# Reading a minibinder interface on a DUF2218 protein

The surface this binder covers is built from two helices, the loops that follow them and the edge of a strand, with charged and hydrophobic side chains lying close together. It belongs to a DUF2218 domain-containing protein from Alphaproteobacteria, and its partner is a helical minibinder of 93 residues. Every structure and binding outcome here is computed, not measured.

Target sequence: MTDMANRQQSHAAIATSNASRYLQQLCKHFAHKVEASFDERVGIVRFSIGDCRLLAEDAVLRLALDAPDAEKLVQLRDVVESHLVRFAFRETLSINWLPGGGGAGTLRSP

Starting binder sequence: MSVAKLKEMALPFLAIVAKRFGLSPDKAKDFKKSVLKFIEANAYEAARKVAKEKGLKSIKDLSEEDQLEVVYDMIEEAFDNEENDEPLDKAIQ

Predicted starting complex, target first:
């Protein structure tokens, strides 16, 4: 009903050789409190404020966020980014959030 | 490998994190104390996990590089147990 008309999406492609390590660390951390499913390459974390999908490639960590509204999207970016930069304390990540799901919206495959 | 050595190895990284987050001297001191307390309580378990993953017989066989991995793991685990995680608390609200 209302959340489809106002859904907000954001994504980032983060250059790092530690993509799989960070994916697993983030998902394990969040799994203490929320539903998370992951392996060394793919993850999904289901927060009450929205979903975070993770994909670890050899040199890139891809994040895709989907939230019911803009306020929740800001909160979702904050929780994911703040934890990522804590885990990545031995390097400086360049994180640039772009609008959209990277083509994941209405045409995303299952 | 000793707990005292792991705590000493952690200090430079804790300093980096404190600076990155702009912590005042008092908050940086509290942050470091909290993480070092966590290391004290969990160091041997974390070290055994890394040793097993590396195929080592004992934690005394951990290389300096492997001990850094133990330190990294413990710093991250300490962040997991931080009660003042307002962004996460809001996300699970």
């Amino acid at each position: 009903m209302t959340d489809m008309a106002n859904r907000q999406q954001s994504h980032a492609a983060i250059a790092t050789s530690n993509a799989s390590r960070y994916l697993q660390q983030l998902c394990k951390h969040f799994a203490h409190k929320v539903e998370a499913s992951f392996d060394e390459r793919v993850g999904i974390v289901r927060f009450s404020i929205g979903d975070c999908r993770l994909l670890a490639e050899d040199a890139v960590l891809r994040l895709a966020l989907d939230a019911p509204d803009a306020e929740k999207l800001v909160q979702l970016r904050d929780v994911v980014e703040s934890h990522l930069v804590r885990f990545a304390f031995r390097e400086t990540l360049s994180i640039n959030w772009l609008p959209g799901g990277g083509g994941a919206g209405t045409l995303r495959s299952p | 490998m000793s707990v005292a050595k792991l705590k000493e190895m952690a200090l430079p990284f804790l300093a980096i994190v404190a600076k990155r987050f702009g912590l005042s001297p008092d908050k940086a001191k509290d942050f470091k104390k909290s993480v070092l307390k966590f290391i004290e309580a969990n160091a041997y378990e974390a070290a055994r996990k890394v040793a097993k993953e590396k195929g080592l017989k004992s934690i005394k066989d951990l290389s300096e590089e492997d001990q850094l991995e133990v330190v990294y793991d413990m710093i991250e685990e300490a962040f997991d147990n931080e009660e003042n995680d307002e962004p996460l608390d809001k996300a699970i609200q």

Each mutant is made from the working design, the best sequence so far, and is compared with it.

## Along helices 3 and 4

Tyr72, on the binder's helix 3, rests against the target's Phe89 and Arg90. Could Y72F boost affinity? No, it is predicted to reduce binding, and the mutant has no reliable bound pose. Only a hydroxyl is removed, so a polar tip may be useful beside the arginine. Tyrosine stays.

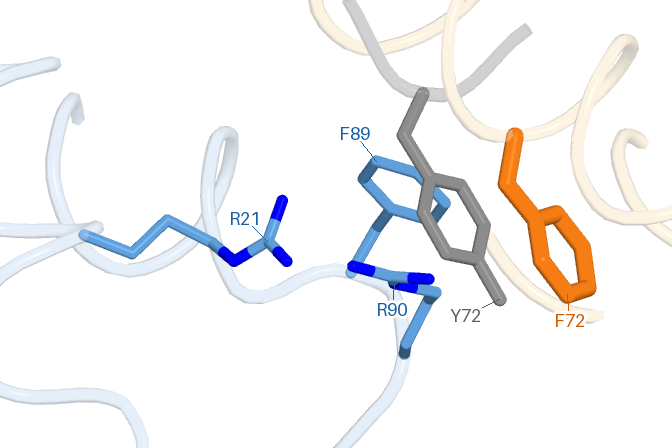
Y72F near the target's Arg21, Phe89 and Arg90, with the old side chain in gray, the new one in orange and target residues in blue. The close-ups each come from a single predicted structure, whose polar contacts are dashed; the text counts only contacts that most of the models share.

On helix 4, the binder's Ile92 lies against the target's Lys33 and Val34. Is I92V likely to harm binding? Yes, the prediction is that it does, so isoleucine is kept. The mutant cannot be placed on the target with confidence. Valine is one carbon smaller and may leave this patch underfilled.

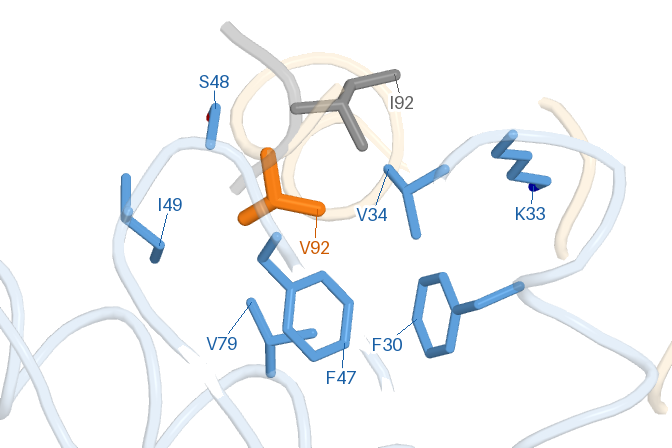
I92V among the target's Phe30, Lys33, Val34 and Phe47.

Back on helix 3, the binder's Asp80 hydrogen bonds to the target's His29. Does D80I affect binding? It seems to: predicted binding improves greatly, and this becomes the working design. The isoleucine packs against the target's Gln25, Lys28 and Phe87, while a backbone hydrogen bond maintains the link to His29. Binder residues 79, 83 and 92 also gain backbone hydrogen bonds to the target's His29, Lys33 and Ser48, respectively. The aromatic ring and the carbon stems of glutamine and lysine probably form a greasy patch, which isoleucine can cover without the cost of burying a charge.

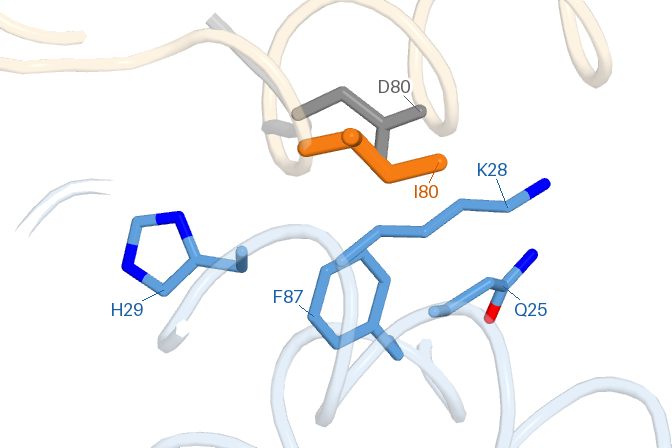
D80I with the target's Gln25, Lys28, His29 and Phe87, the old binder overlaid on the new pose.

Y72M+D89Y replaces the binder's tyrosine beside target Phe89 and Arg90, along with its helix 4 aspartate, which forms a salt bridge with target Lys33. Is this mutant a poorer binder than the working design? Yes, it is predicted to be far poorer and is set aside. No dependable pose emerges. Losing the ring, losing the charge pair or adding bulk could each contribute.

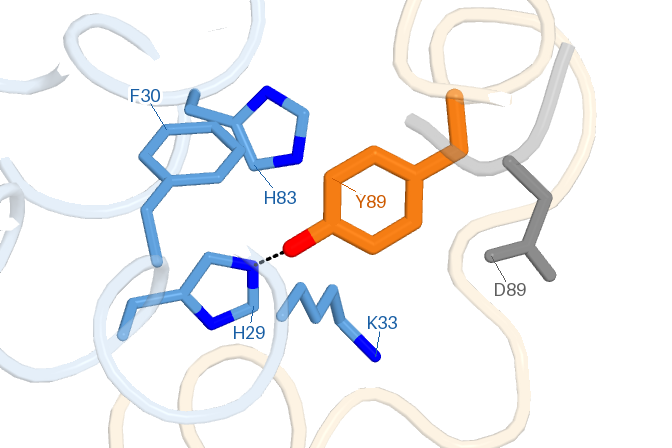
D89Y near the target's His29, Phe30, Lys33 and His83.

## Around the target's Arg86 and Phe89

Arg20, on the binder's helix 1, hydrogen bonds to the backbone of target Val85 and Ala88. The binder's Asp85, in the loop before helix 4, hydrogen bonds to target His29 and His83. Could R20S+D85L strengthen binding? No, predicted binding falls sharply, and neither mutation is kept. The complex is too uncertain to read, but serine is probably too short to replace arginine, and leucine's side chain cannot form hydrogen bonds. Either loss could be responsible.

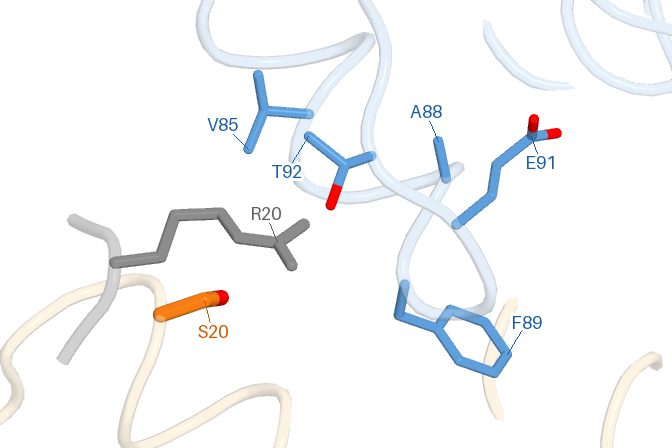
R20S beside the target's Val85, Ala88, Phe89 and Glu91.

Phe79, on the binder's helix 3, sits against the target's Arg86, Phe87 and Phe89. Is F79V likely to be harmful? Yes, binding is expected to weaken, so the working design stands. Valine keeps the contact with target Phe87 and a backbone hydrogen bond to His29, but no longer reaches Arg86 or Phe89. The binder's Asp85 and Ile16 pick up those two partners, apparently without making up the difference. Valine may be too small here, and it is also a mediocre helix former.

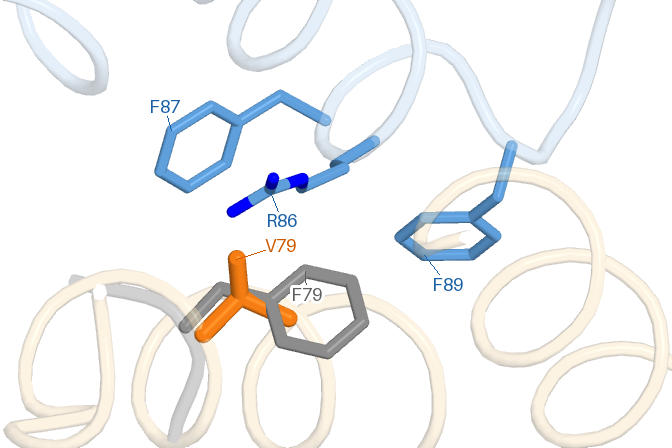
F79V facing the target's Arg86, Phe87 and Phe89.

The binder's Phe21, on helix 1, covers target Ser82, Val85 and Arg86, while its Asn81, on helix 3, only grazes target His32. Does F21M+N81H make a difference? It appears to: modelled binding improves, and both mutations are carried forward. Methionine touches just target Arg86, and the new histidine is as marginal as the asparagine was. These contacts do not explain the gain, and neither mutation can be credited alone.

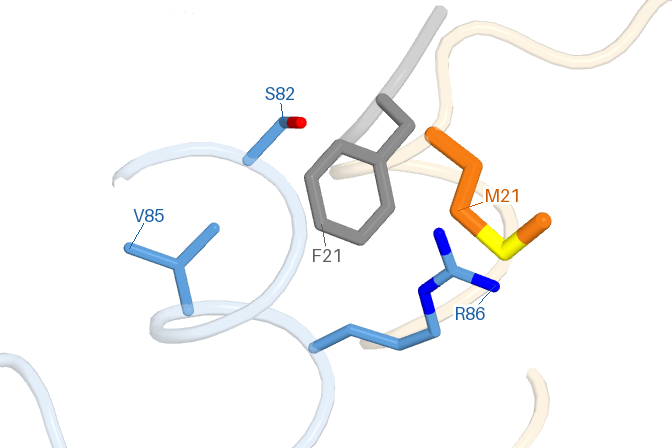
F21M next to the target's Ser82, Val85 and Arg86.

Glu76, on the binder's helix 3, forms salt bridges with target Arg21 and Arg90, hydrogen bonds to Gln25 and leans on Phe89. E76I+I92W replaces it together with the binder's isoleucine beside target Lys33 and Val34. Is the result a poorer binder? Yes, much poorer by prediction, and it is dropped. With no trustworthy pose, the cause is open: isoleucine cannot balance the arginines' charge, and tryptophan may be too large for its site.

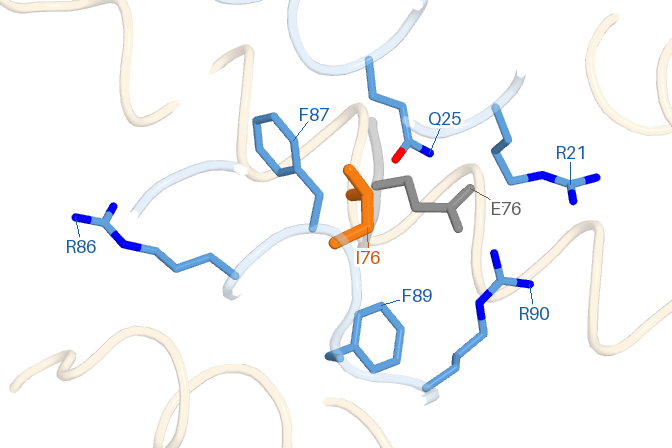
E76I amid the target's Arg21, Gln25, Phe89 and Arg90.

On helix 1, the binder's Val17 tucks against the target's Arg86 and Phe89. Could V17Y raise affinity? No, computed binding drops a long way, so valine remains. Tyrosine still meets target Arg86 but loses Phe89, which suggests that its ring cannot fit where the compact valine sits.

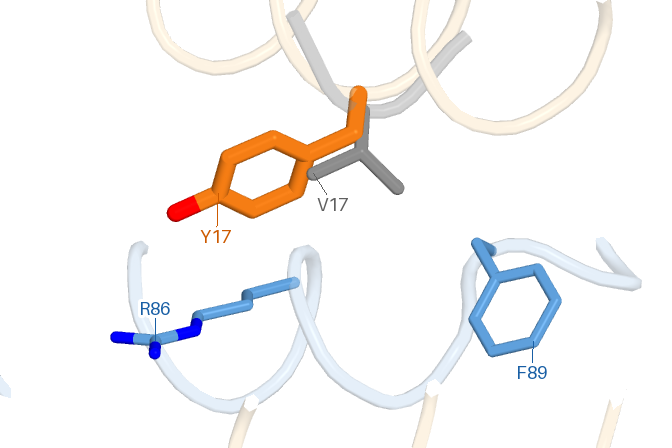
V17Y with the target's Arg86 and Phe89.

## The binder's loop and its flanking helices

The binder's Asp85 hydrogen bonds to target His29 and His83, and its Asp89 pairs with target Lys33. Is D85F+D89N likely to hurt binding? Yes, the predicted harm is large, and both aspartates stay. The phenylalanine merely brushes target Arg86, and the asparagine finds no lasting partner. The binder's Glu86 takes over the histidines, but backbone hydrogen bonds to target His32 and Lys33 disappear, and binder Leu88 leaves target Phe30. The loop seems to rearrange at its neighbors' expense, though the roles of the two mutations cannot be separated.

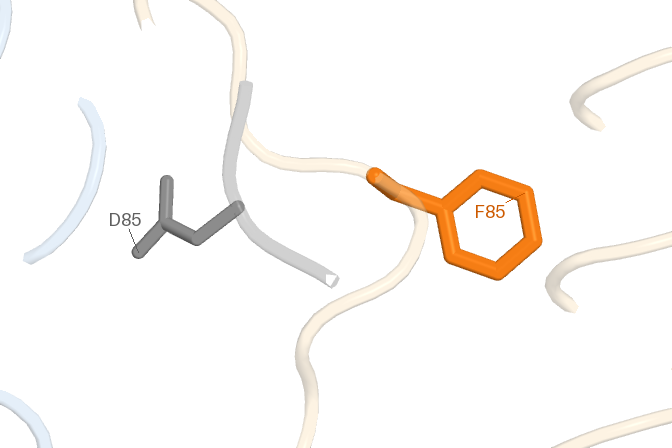
D85F with the old binder overlaid on the new pose and no target residue near enough to draw.

F79A removes the binder's helix 3 ring from between the target's Arg86, Phe87 and Phe89. Does that affect binding? It seems to: predicted binding weakens severely, and the mutant is discarded. Like valine, alanine retains target Phe87 and the backbone hydrogen bond to His29. The binder's Val17 also loses target Arg86, which gains a salt bridge to binder Asp85. A lone methyl group probably leaves too much empty space.

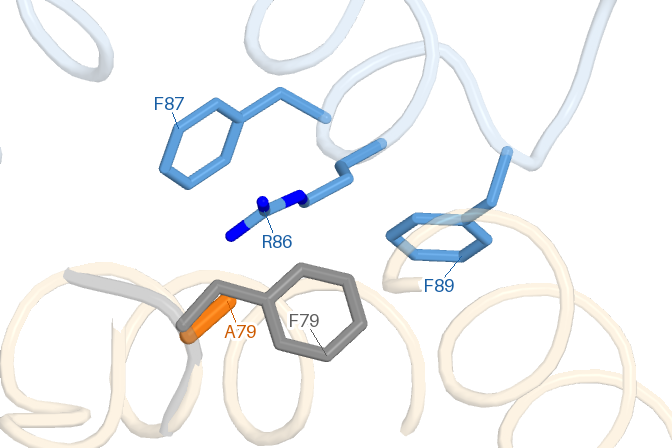
F79A opposite the target's Arg86, Phe87 and Phe89.

Ala91, on the binder's helix 4, touches target Val79 and makes a backbone hydrogen bond to Ser48. Y72S+A91L changes it along with the binder's tyrosine on target Phe89 and Arg90. Does this mutant bind less well than the working design? Yes, it is modelled as a poorer binder and is not kept. Serine still touches target Phe89 and hydrogen bonds to Arg90, while leucine adds target Ile49 and Gln75. The contacts offer no clear cause, although giving up the broad tyrosine ring may cost more than the new packing returns.

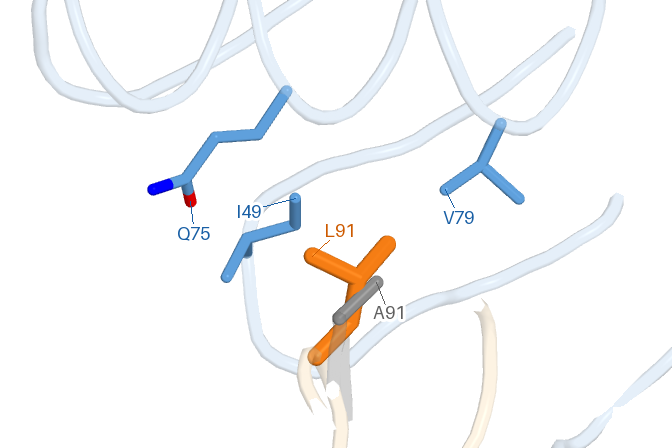
A91L beside the target's Ile49, Gln75 and Val79.

The binder's Ile92 still rests on target Lys33 and Val34. Could I92Y tighten binding? No, it is predicted to weaken it greatly, so isoleucine stays. Tyrosine keeps both partners and adds a backbone hydrogen bond to target Ser48, so lost contacts are not the explanation. Since valine also fares worse, the site may be selecting for isoleucine's particular size and shape.

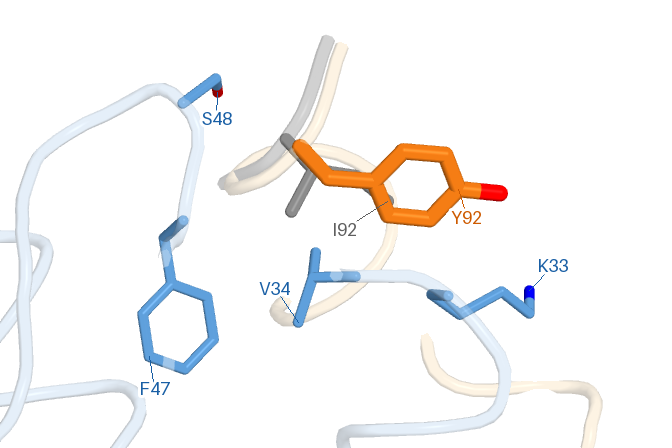
I92Y near the target's Lys33, Val34, Phe47 and Ser48.

## Where helices 1 and 3 meet the target

Ile75, on the binder's helix 3, presses against the target's Phe89. Is I75E likely to damage binding? Yes, the expected loss is large, and the mutation is rejected. Glutamate still reaches the ring, while farther off the binder's Ile92 loses its packing on target Lys33. The likely problem is a carboxylate shielded from water on a hydrophobic surface, with no salt bridge to compensate.

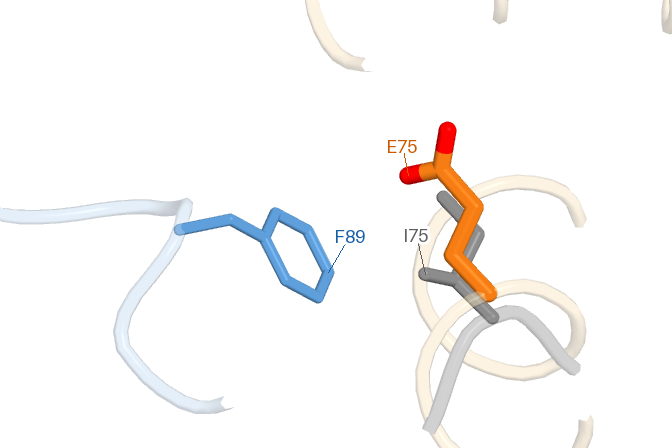
I75E against the target's Phe89.

V17L adds a carbon to the binder's helix 1 valine, which touches target Arg86 and Phe89. Is this mutant a weaker binder? Yes, it is predicted to be weaker, though less drastically than the tyrosine version, and valine is retained. Leucine holds both contacts, but the binder's Phe79 loses target Phe89. The larger side chain may be crowding its neighbors.

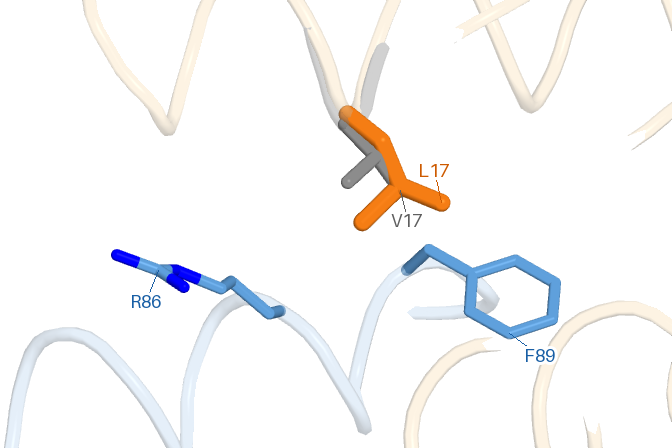
V17L alongside the target's Arg86 and Phe89.

On helix 3, the binder's Phe79 spans target Arg86, Phe87 and Phe89, while its His81 hardly reaches target His32. Could F79L+H81K boost affinity? Yes, binding is predicted to improve, and the pair joins the working design. Leucine keeps target Phe87 and the backbone hydrogen bond to His29, and lysine stays at the fringe. The binder's Ile16 gains target Phe89, while its Val17 lets go of Arg86.

Valine and alanine have the same partners at position 79 as leucine, yet both fare worse. Leucine may fill the space better than they do, but the accompanying change at position 81 could also account for the gain.

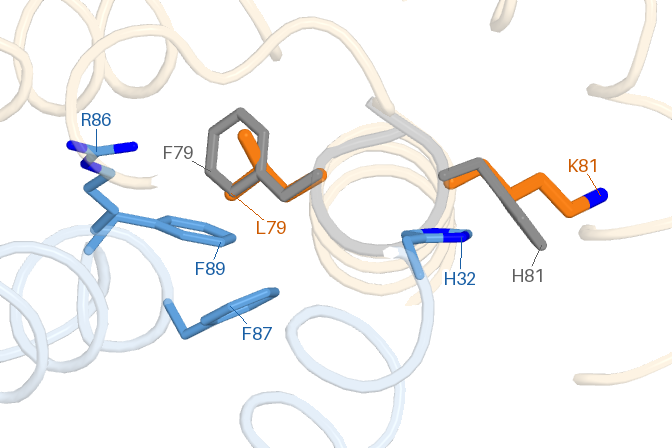
F79L+H81K with the target's His32, Arg86, Phe87 and Phe89.

The binder's Lys81 makes only glancing contact with target His32. Does K81Q affect binding? It doesn't appear to: predicted binding is about level, and lysine stays. Glutamine is equally peripheral, so the positive charge seems unimportant. That hints at leucine as the source of the previous gain, without ruling out a benefit from removing the histidine.

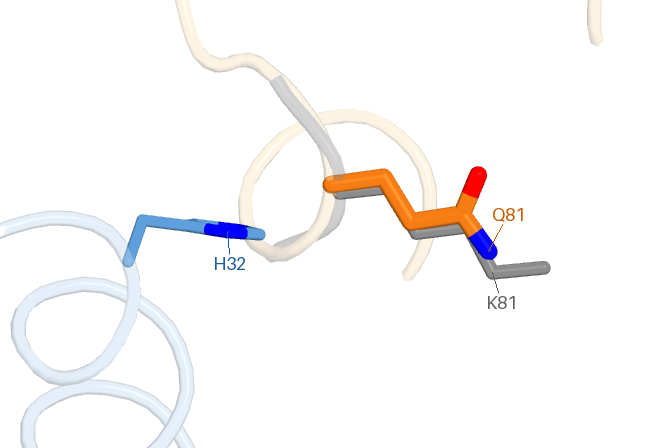
K81Q near the target's His32.

## The interface as a whole

The best design carries F21M+F79L+D80I+N81K relative to the start. It is predicted to bind far better, and its interface is modelled with confidence.

Its sequence: MSVAKLKEMALPFLAIVAKRMGLSPDKAKDFKKSVLKFIEANAYEAARKVAKEKGLKSIKDLSEEDQLEVVYDMIEEALIKEENDEPLDKAIQ

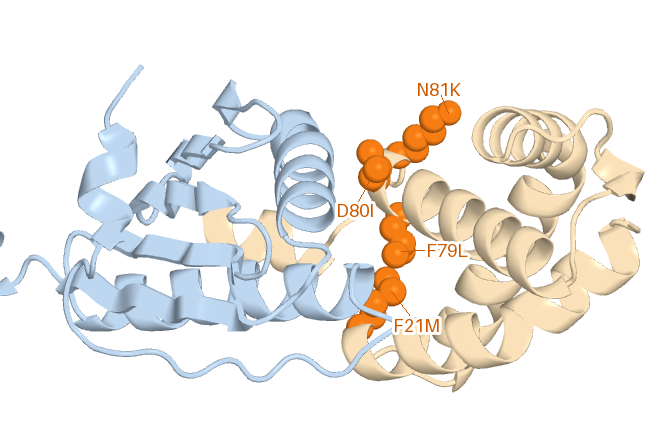
The whole final complex, with the target in pale blue, the binder in pale orange and the side chains that differ from the start as orange spheres.

The predictions favor well-fitted hydrophobic side chains around the target's Phe87 and Phe89. The clearest case is isoleucine in place of aspartate at binder position 80. Nearby, they favor isoleucine at 75, tyrosine at 72, a compact valine at 17, and leucine or phenylalanine at 79 over smaller residues. Methionine is accepted at 21, and position 81 takes lysine or glutamine about equally. On helix 4, isoleucine at 92 suits the target's Lys33 and Val34 better than the alternatives tried.

The predictions also favor keeping the binder's polar anchors, although these are changed only in double mutants: Arg20 for the target's backbone, Glu76 for its arginines, Asp85 for its histidines and Asp89 for its Lys33. The changes to avoid appear to be stripping away those anchors, placing an acid at binder position 75, hollowing out position 79, and forcing aromatic rings into positions 17 or 92.